The surface covered by this nanobody was a largely helical patch, edged by loops, on an MmcQ-like protein from Lactococcus. It offered acidic side chains, exposed backbone and several hydrophobic groups.

Target: MIALIFEKNGQLMIDLKLKPEHGDEVRIYDGVFPGYHMNKTHWNTVVVNNTNLPYDGLIKMIEESNMLTTK

Starting nanobody: EVQLVESGGGLVEAGGSLRLSCVASGLTNRNLVMAWFRQVPGQEREFVSHIDKSFGIPYYADSVKGRFTISRDNAKNAMYLQMNELKPDDTAVYYCAAAPVRNVKIGNIWGYAFWGQGTQVTVSS

Predicted structure:
Amino acid sequence: MIALIFEKNGQLMIDLKLKPEHGDEVRIYDGVFPGYHMNKTHWNTVVVNNTNLPYDGLIKMIEESNMLTTK
Amino acid sequence: EVQLVESGGGLVEAGGSLRLSCVASGLTNRNLVMAWFRQVPGQEREFVSHIDKSFGIPYYADSVKGRFTISRDNAKNAMYLQMNELKPDDTAVYYCAAAPVRNVKIGNIWGYAFWGQGTQVTVSS
Repeated sequence: MIALIFEKNGQLMIDLKLKPEHGDEVRIYDGVFPGYHMNKTHWNTVVVNNTNLPYDGLIKMIEESNMLTTK
Repeated sequence: EVQLVESGGGLVEAGGSLRLSCVASGLTNRNLVMAWFRQVPGQEREFVSHIDKSFGIPYYADSVKGRFTISRDNAKNAMYLQMNELKPDDTAVYYCAAAPVRNVKIGNIWGYAFWGQGTQVTVSS
């Protein structure tokens, strides 16, 4: 599973898998948290419409999650 | 011991360009966030720019977007700020700052534990 998309408190959330060190770094942005439903070491939650994470940063997170979750 | 050394400041006419460098040393076994801040005398330091180590994604304060370009060289533990279309309002001391990654939010000065001595940028009209 490359991504888990869900709604919480009226906000759109996406959980993405990263290497732990990369996850630690992206959590410096507002709206990026340890994984909500998933292993918190590798998974990260982005509040898609309420974050200062750059769009290109979100794209890179999706790319890495795809790489880590597929064969 | 973490040390940050800025260079590249100077006097330039409005519309001109400067390139700042920050080289970090003493980073043994530390995962640090690095960022540029600036300070006008009598004001608080303000966030300018950050580029992450993991993905190389730049992030800018609104006041400098489109004029400044940040980059990094991970092998040298160096961060660079290309400043184009400089304005008198960009006049400030520019600081390189670092923080443990788990202790900081990107624009929050209070999380940054390590600071360089600063390099003066002066933009004349």

All structures and binding effects here were computed, and however plausible, none was measured. Numbering runs sequentially along each chain, without an antibody scheme.

At the start, the binder's CDR2 lay across target H22, E25, P54 and K60, while CDR3 met target D24 and R27 through Y29. Below, swapped residues belong to the binder and their partners to the target.

The predicted outcome of D52Y in CDR2 with V104A in CDR3 was a large loss. D52 had rested against the like-charged E25, and V104 had grazed I28. The mutant could not be placed reliably, so removing an apparent repulsion was not enough, at least in this pairing.

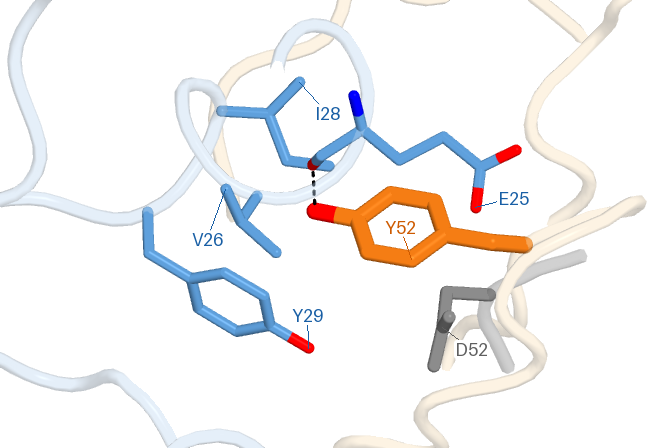
D52Y near target E25, V26, I28 and Y29, with the old side chain gray, the new one orange and target residues blue. In every panel, a dashed line is a polar contact in that particular model; the text goes by what most predictions agree on, which may be fewer bonds.

With H50Y in CDR2 and I106T in CDR3, binding was expected to drop sharply. Both original residues had touched I28, and I106 also met Y29. No dependable complex emerged; either the larger ring or the more polar threonine may have suited this hydrophobic spot poorly.

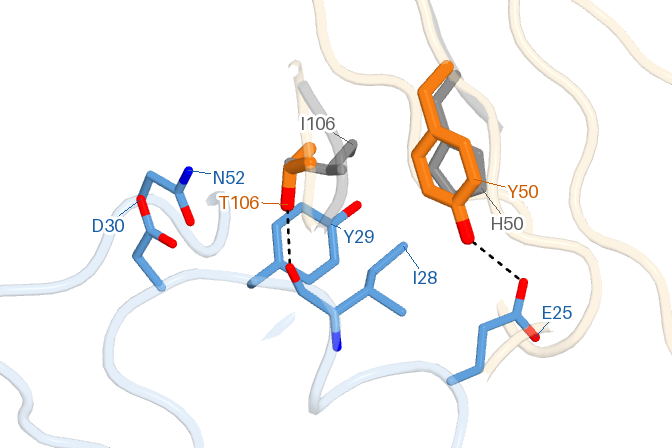
I106T and H50Y near target I28 and Y29.

The modelled interaction suffered badly with V33F in CDR1. Valine had sat against I28, and the mutant found no settled position, suggesting too little room for a phenyl ring.

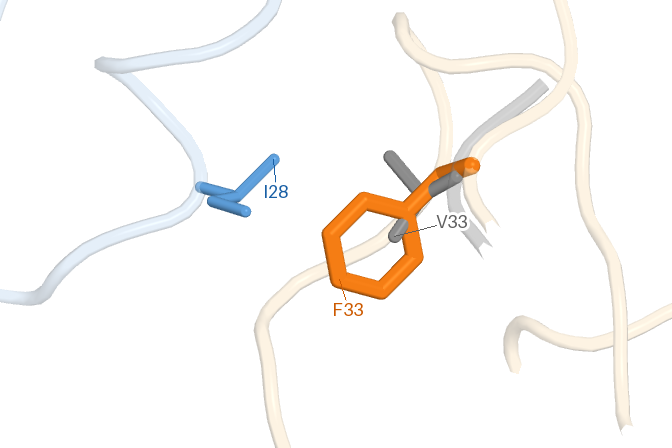
V33F beside target I28.

With K105R and I106A in CDR3, the binder likely ranked above the starting design. Lysine had touched I28 and hydrogen-bonded to the backbone of R27 and Y29. Arginine kept only the R27 bond but added a salt bridge to D30, a natural partner for its positive charge. Alanine retained the backbone bond to I28 and the contact with Y29, while binder H50 shifted from I28 to Y29. Neither swap could be credited alone, and both were carried forward.

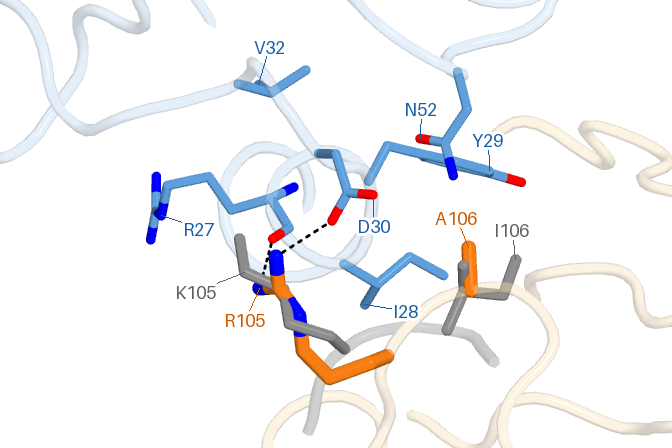
K105R and I106A near target R27, I28, Y29 and D30.

The F55L mutant, in CDR2, was predicted to bind better than the best design so far. Phenylalanine had touched L18, H22, V26, K60 and E64. Leucine lay against just H22 but preserved the backbone hydrogen bonds to E25 and K60, and binder I57 gained contact with Y29. Perhaps the smaller side chain let the loop sit more comfortably. It was kept.

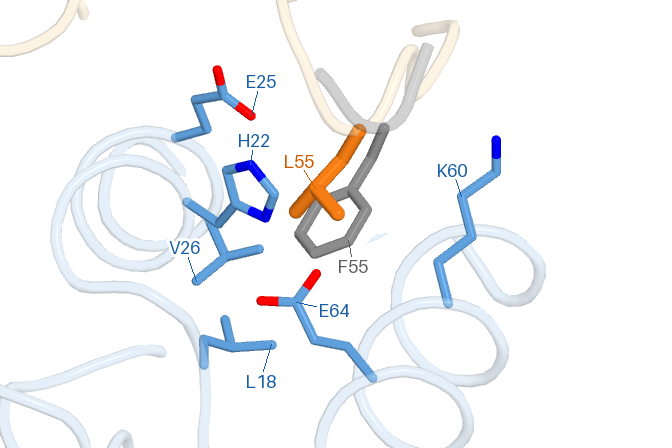
F55L among target L18, H22, E25, V26, K60 and E64.

The S54P mutant, in CDR2, looked like a far weaker binder in the prediction. Serine had touched H22 and hydrogen-bonded to E25 through both side chain and backbone. Proline has neither a hydroxyl nor a backbone NH, which may explain why its placement was uncertain.

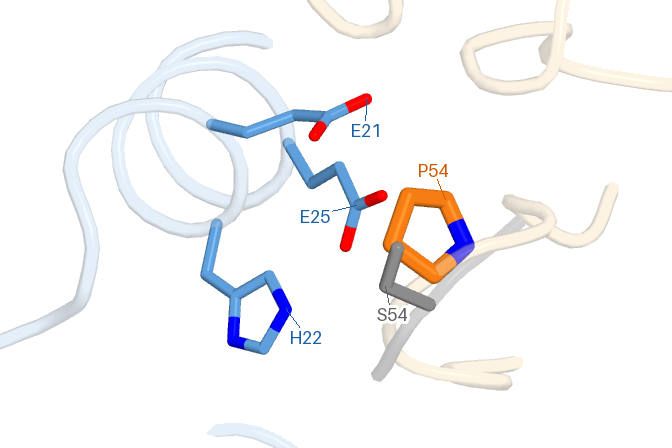
S54P, laid onto the earlier design's pose, near target E21, H22 and E25.

For P58L in CDR2, the computed result was a large loss. Proline had only brushed P54, and leucine brushed P54 and D56. Binder H50 gained a hydrogen bond to Y29, while binder R102 lost its close fit against D24. These small shifts did not explain so large a drop.

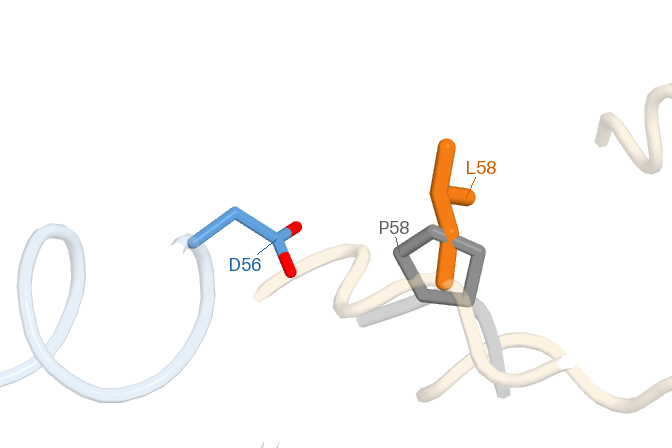
P58L beside target D56.

When H50N was applied to CDR2, predicted binding fell steeply. Histidine had leaned on Y29, and without it no trustworthy complex formed. The smaller amide presumably could not replace that ring contact.

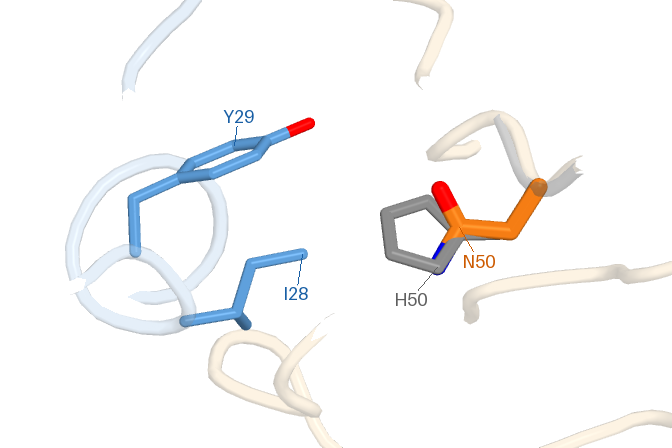
H50N, overlaid on the earlier pose, near target I28 and Y29.

The computed interaction suffered greatly with L55N and Y59K in CDR2. Leucine had covered H22, and tyrosine had covered Y29 and P54. The binding arrangement became uncertain, possibly because more polar side chains covered these rings poorly.

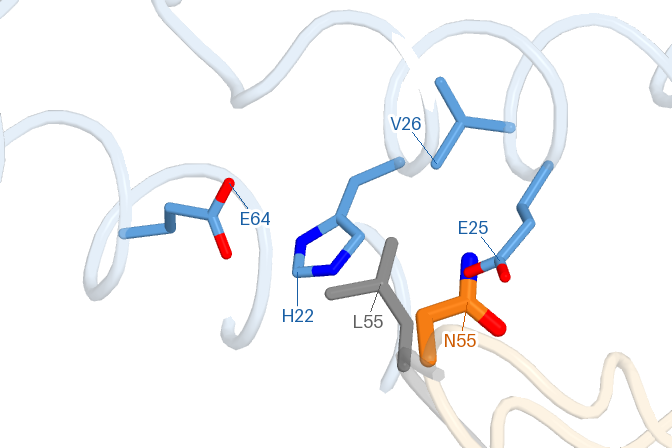
L55N, overlaid on the earlier pose, near target H22, E25, V26 and E64.

With D52N in CDR2 and R105Y in CDR3, the binder likely ranked far below the best design so far. Asparagine removed the negative charge beside E25, but tyrosine could not reproduce arginine's salt bridge to D30. With no reliable placement, the two effects could not be separated.

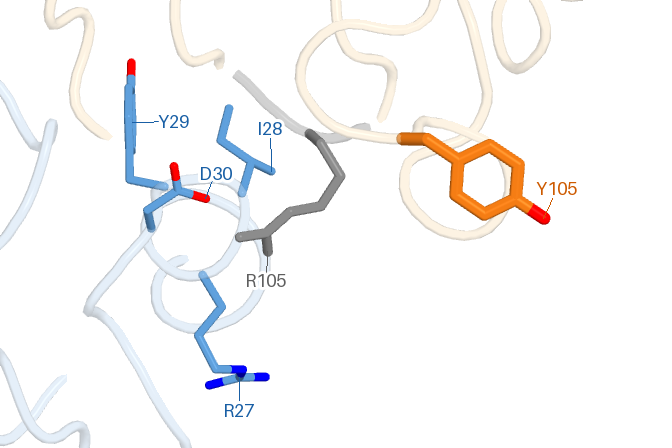
R105Y, overlaid on the earlier pose, near target R27, I28, Y29 and D30.

The L55V mutant was predicted to bind far worse, and it lacked a convincing position on the target. Valine is shorter than leucine and branches next to the backbone, so it may have missed H22 or strained the bonds to E25 and K60. Smaller was not simply better.

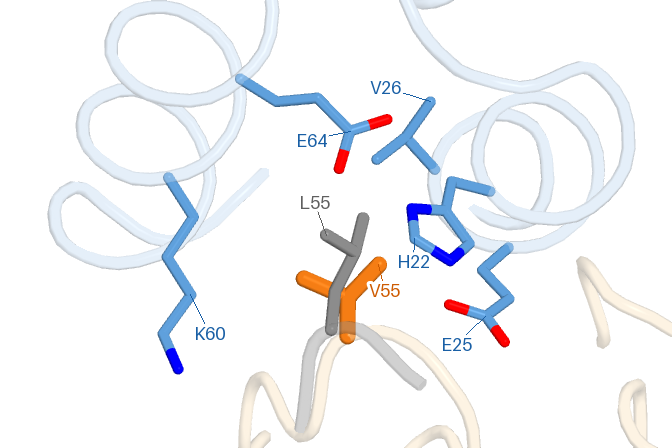
L55V, overlaid on the earlier pose, near target H22, E25 and K60.

Combining G56D in CDR2 with R102K in CDR3 gave what looked, by computation, like a much poorer binder. Glycine had skimmed K60, and arginine had formed a salt bridge with D24. Although both new charges seemed complementary, the complex was unresolved. The loop may have needed glycine's flexibility, or D24 the broader arginine tip.

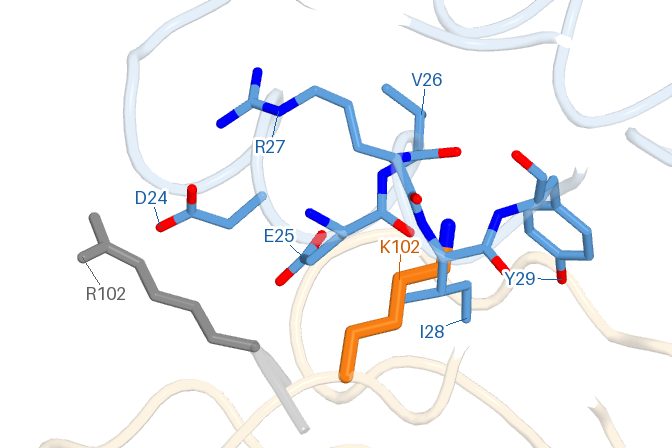
R102K, overlaid on the earlier pose, near target D24 and E25.

The predicted outcome of S54H with P58T, both in CDR2, was an improvement. Histidine preserved serine's hydrogen bonding to E25 and extended its packing from H22 to E21 and E25. Threonine, like proline, stayed at the fringe, brushing P54 and now D56. A larger side chain that could still donate a hydrogen bond was a plausible explanation, though it was never tested alone. Both swaps joined the best design so far.

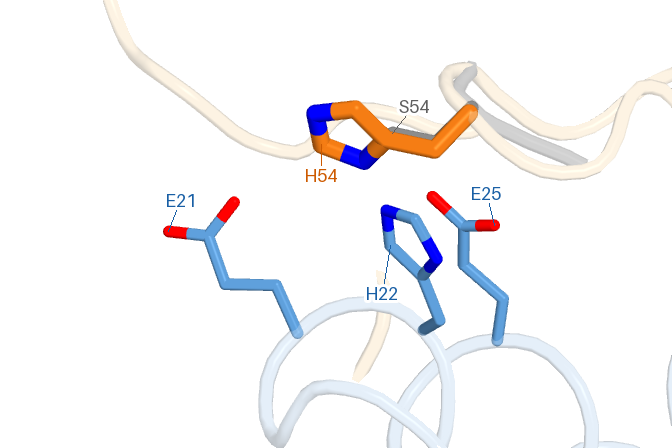
S54H beside target E21, H22 and E25.

With L55I in CDR2 and A106V in CDR3, binding was expected to go down sharply. Isoleucine touched L18, H22 and K60 but lost leucine's backbone bonds, while valine kept alanine's contacts. New backbone bonds from binder K53 and G56 came alongside the loss of binder N31's bond to E21. As with L55V, branching near the backbone may have hurt, though A106V could have contributed.

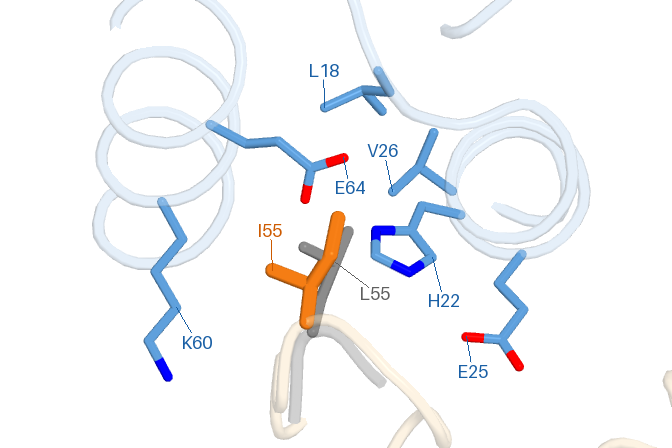
L55I among target L18, H22, E25 and K60.

The modelled interaction suffered heavily with N31T in CDR1 and T58D in CDR2, and no clear arrangement remained. Threonine may have been too short to keep asparagine's hydrogen bond to the E21 backbone, while aspartate put a negative charge near D56.

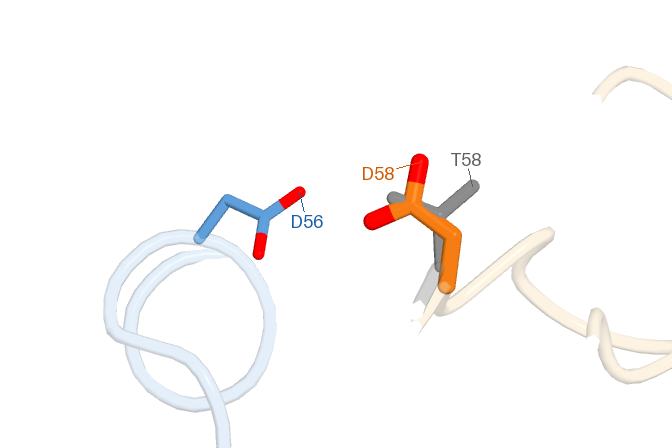
T58D, overlaid on the earlier pose, beside target D56.

With N31R in CDR1 and Y59F in CDR2, the binder likely ranked far below the best design so far. Phenylalanine kept tyrosine's contacts with Y29 and P54. Arginine exchanged the E21 backbone bond for packing on E21 and a salt bridge to D24, but binder R102 lost its own hold on D24. The two arginines may have competed for one carboxylate.

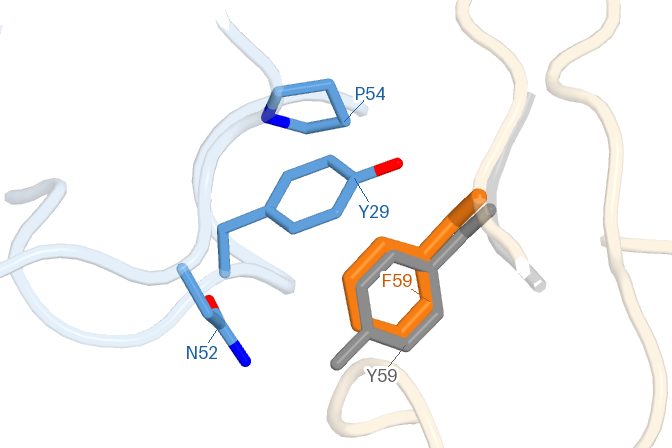
Y59F near target Y29, N52 and P54.

The mutant carrying L55Y and I57Q in CDR2 was predicted to bind far worse, with no credible placement. Tyrosine added bulk near H22, while glutamine put a polar group where isoleucine had covered Y29, P54 and G57. Either could have disturbed the fit.

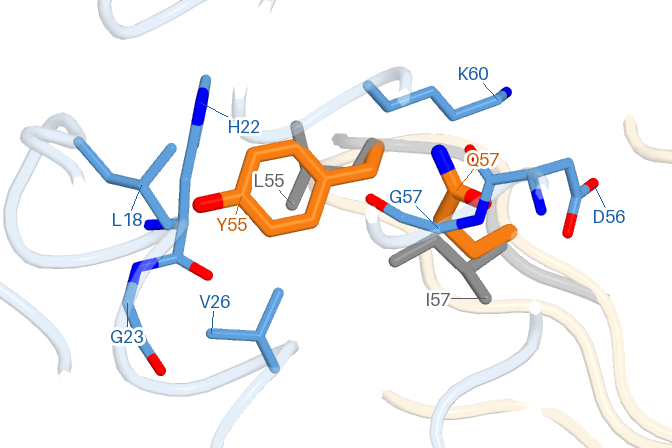
L55Y and I57Q, overlaid on the earlier pose, near target H22, G57 and K60.

The G56Y and I57H mutant, also in CDR2, looked like a much weaker binder in the model and could not be positioned with confidence. Two rings replaced the glycine beside K60 and the isoleucine against Y29, P54 and G57, possibly crowding the loop.

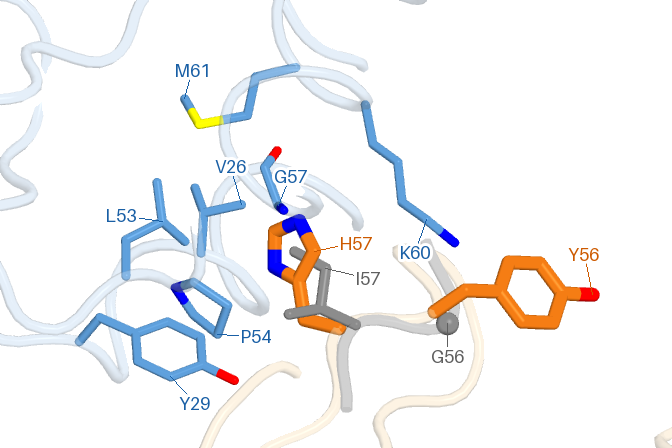
I57H and G56Y, overlaid on the earlier pose, near target Y29, P54, G57 and K60.

The best design overall carried S54H, F55L, P58T, K105R and I106A. It was predicted to bind far better than the start, with a confidently modelled interface.

Final nanobody: EVQLVESGGGLVEAGGSLRLSCVASGLTNRNLVMAWFRQVPGQEREFVSHIDKHLGITYYADSVKGRFTISRDNAKNAMYLQMNELKPDDTAVYYCAAAPVRNVRAGNIWGYAFWGQGTQVTVSS

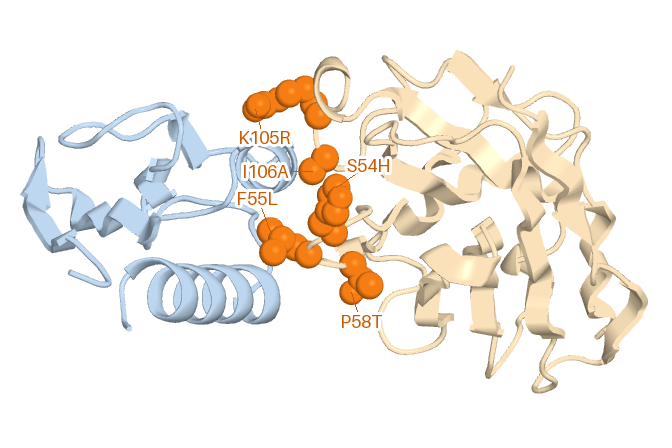
The whole final complex, with the target pale blue, the binder pale orange and side chains differing from the start as orange spheres.

For this target, the predictions favored arginines at binder 102 and 105, each with its own acid, target D24 and D30. They favored a hydrogen-bonding side chain at 54, such as histidine, facing target E25, and leucine at 55 against target H22, with backbone bonds to target E25 and K60. Binder H50, I57 and Y59 supplied rings and hydrophobic surface around target Y29 and P54. Alanine sufficed at 106, where the backbone bonded to target I28, and binder N31 held the backbone of target E21.

Taken singly, the swaps to avoid were phenylalanine at 33, asparagine at 50, proline at 54, valine at 55 and leucine at 58. Paired swaps argued more tentatively against a second arginine competing for target D24, polar replacements at 57, and changing binder D52 or G56. Overall, the predictions favored well-fitted side chains that preserved the backbone bonds over simply adding contacts.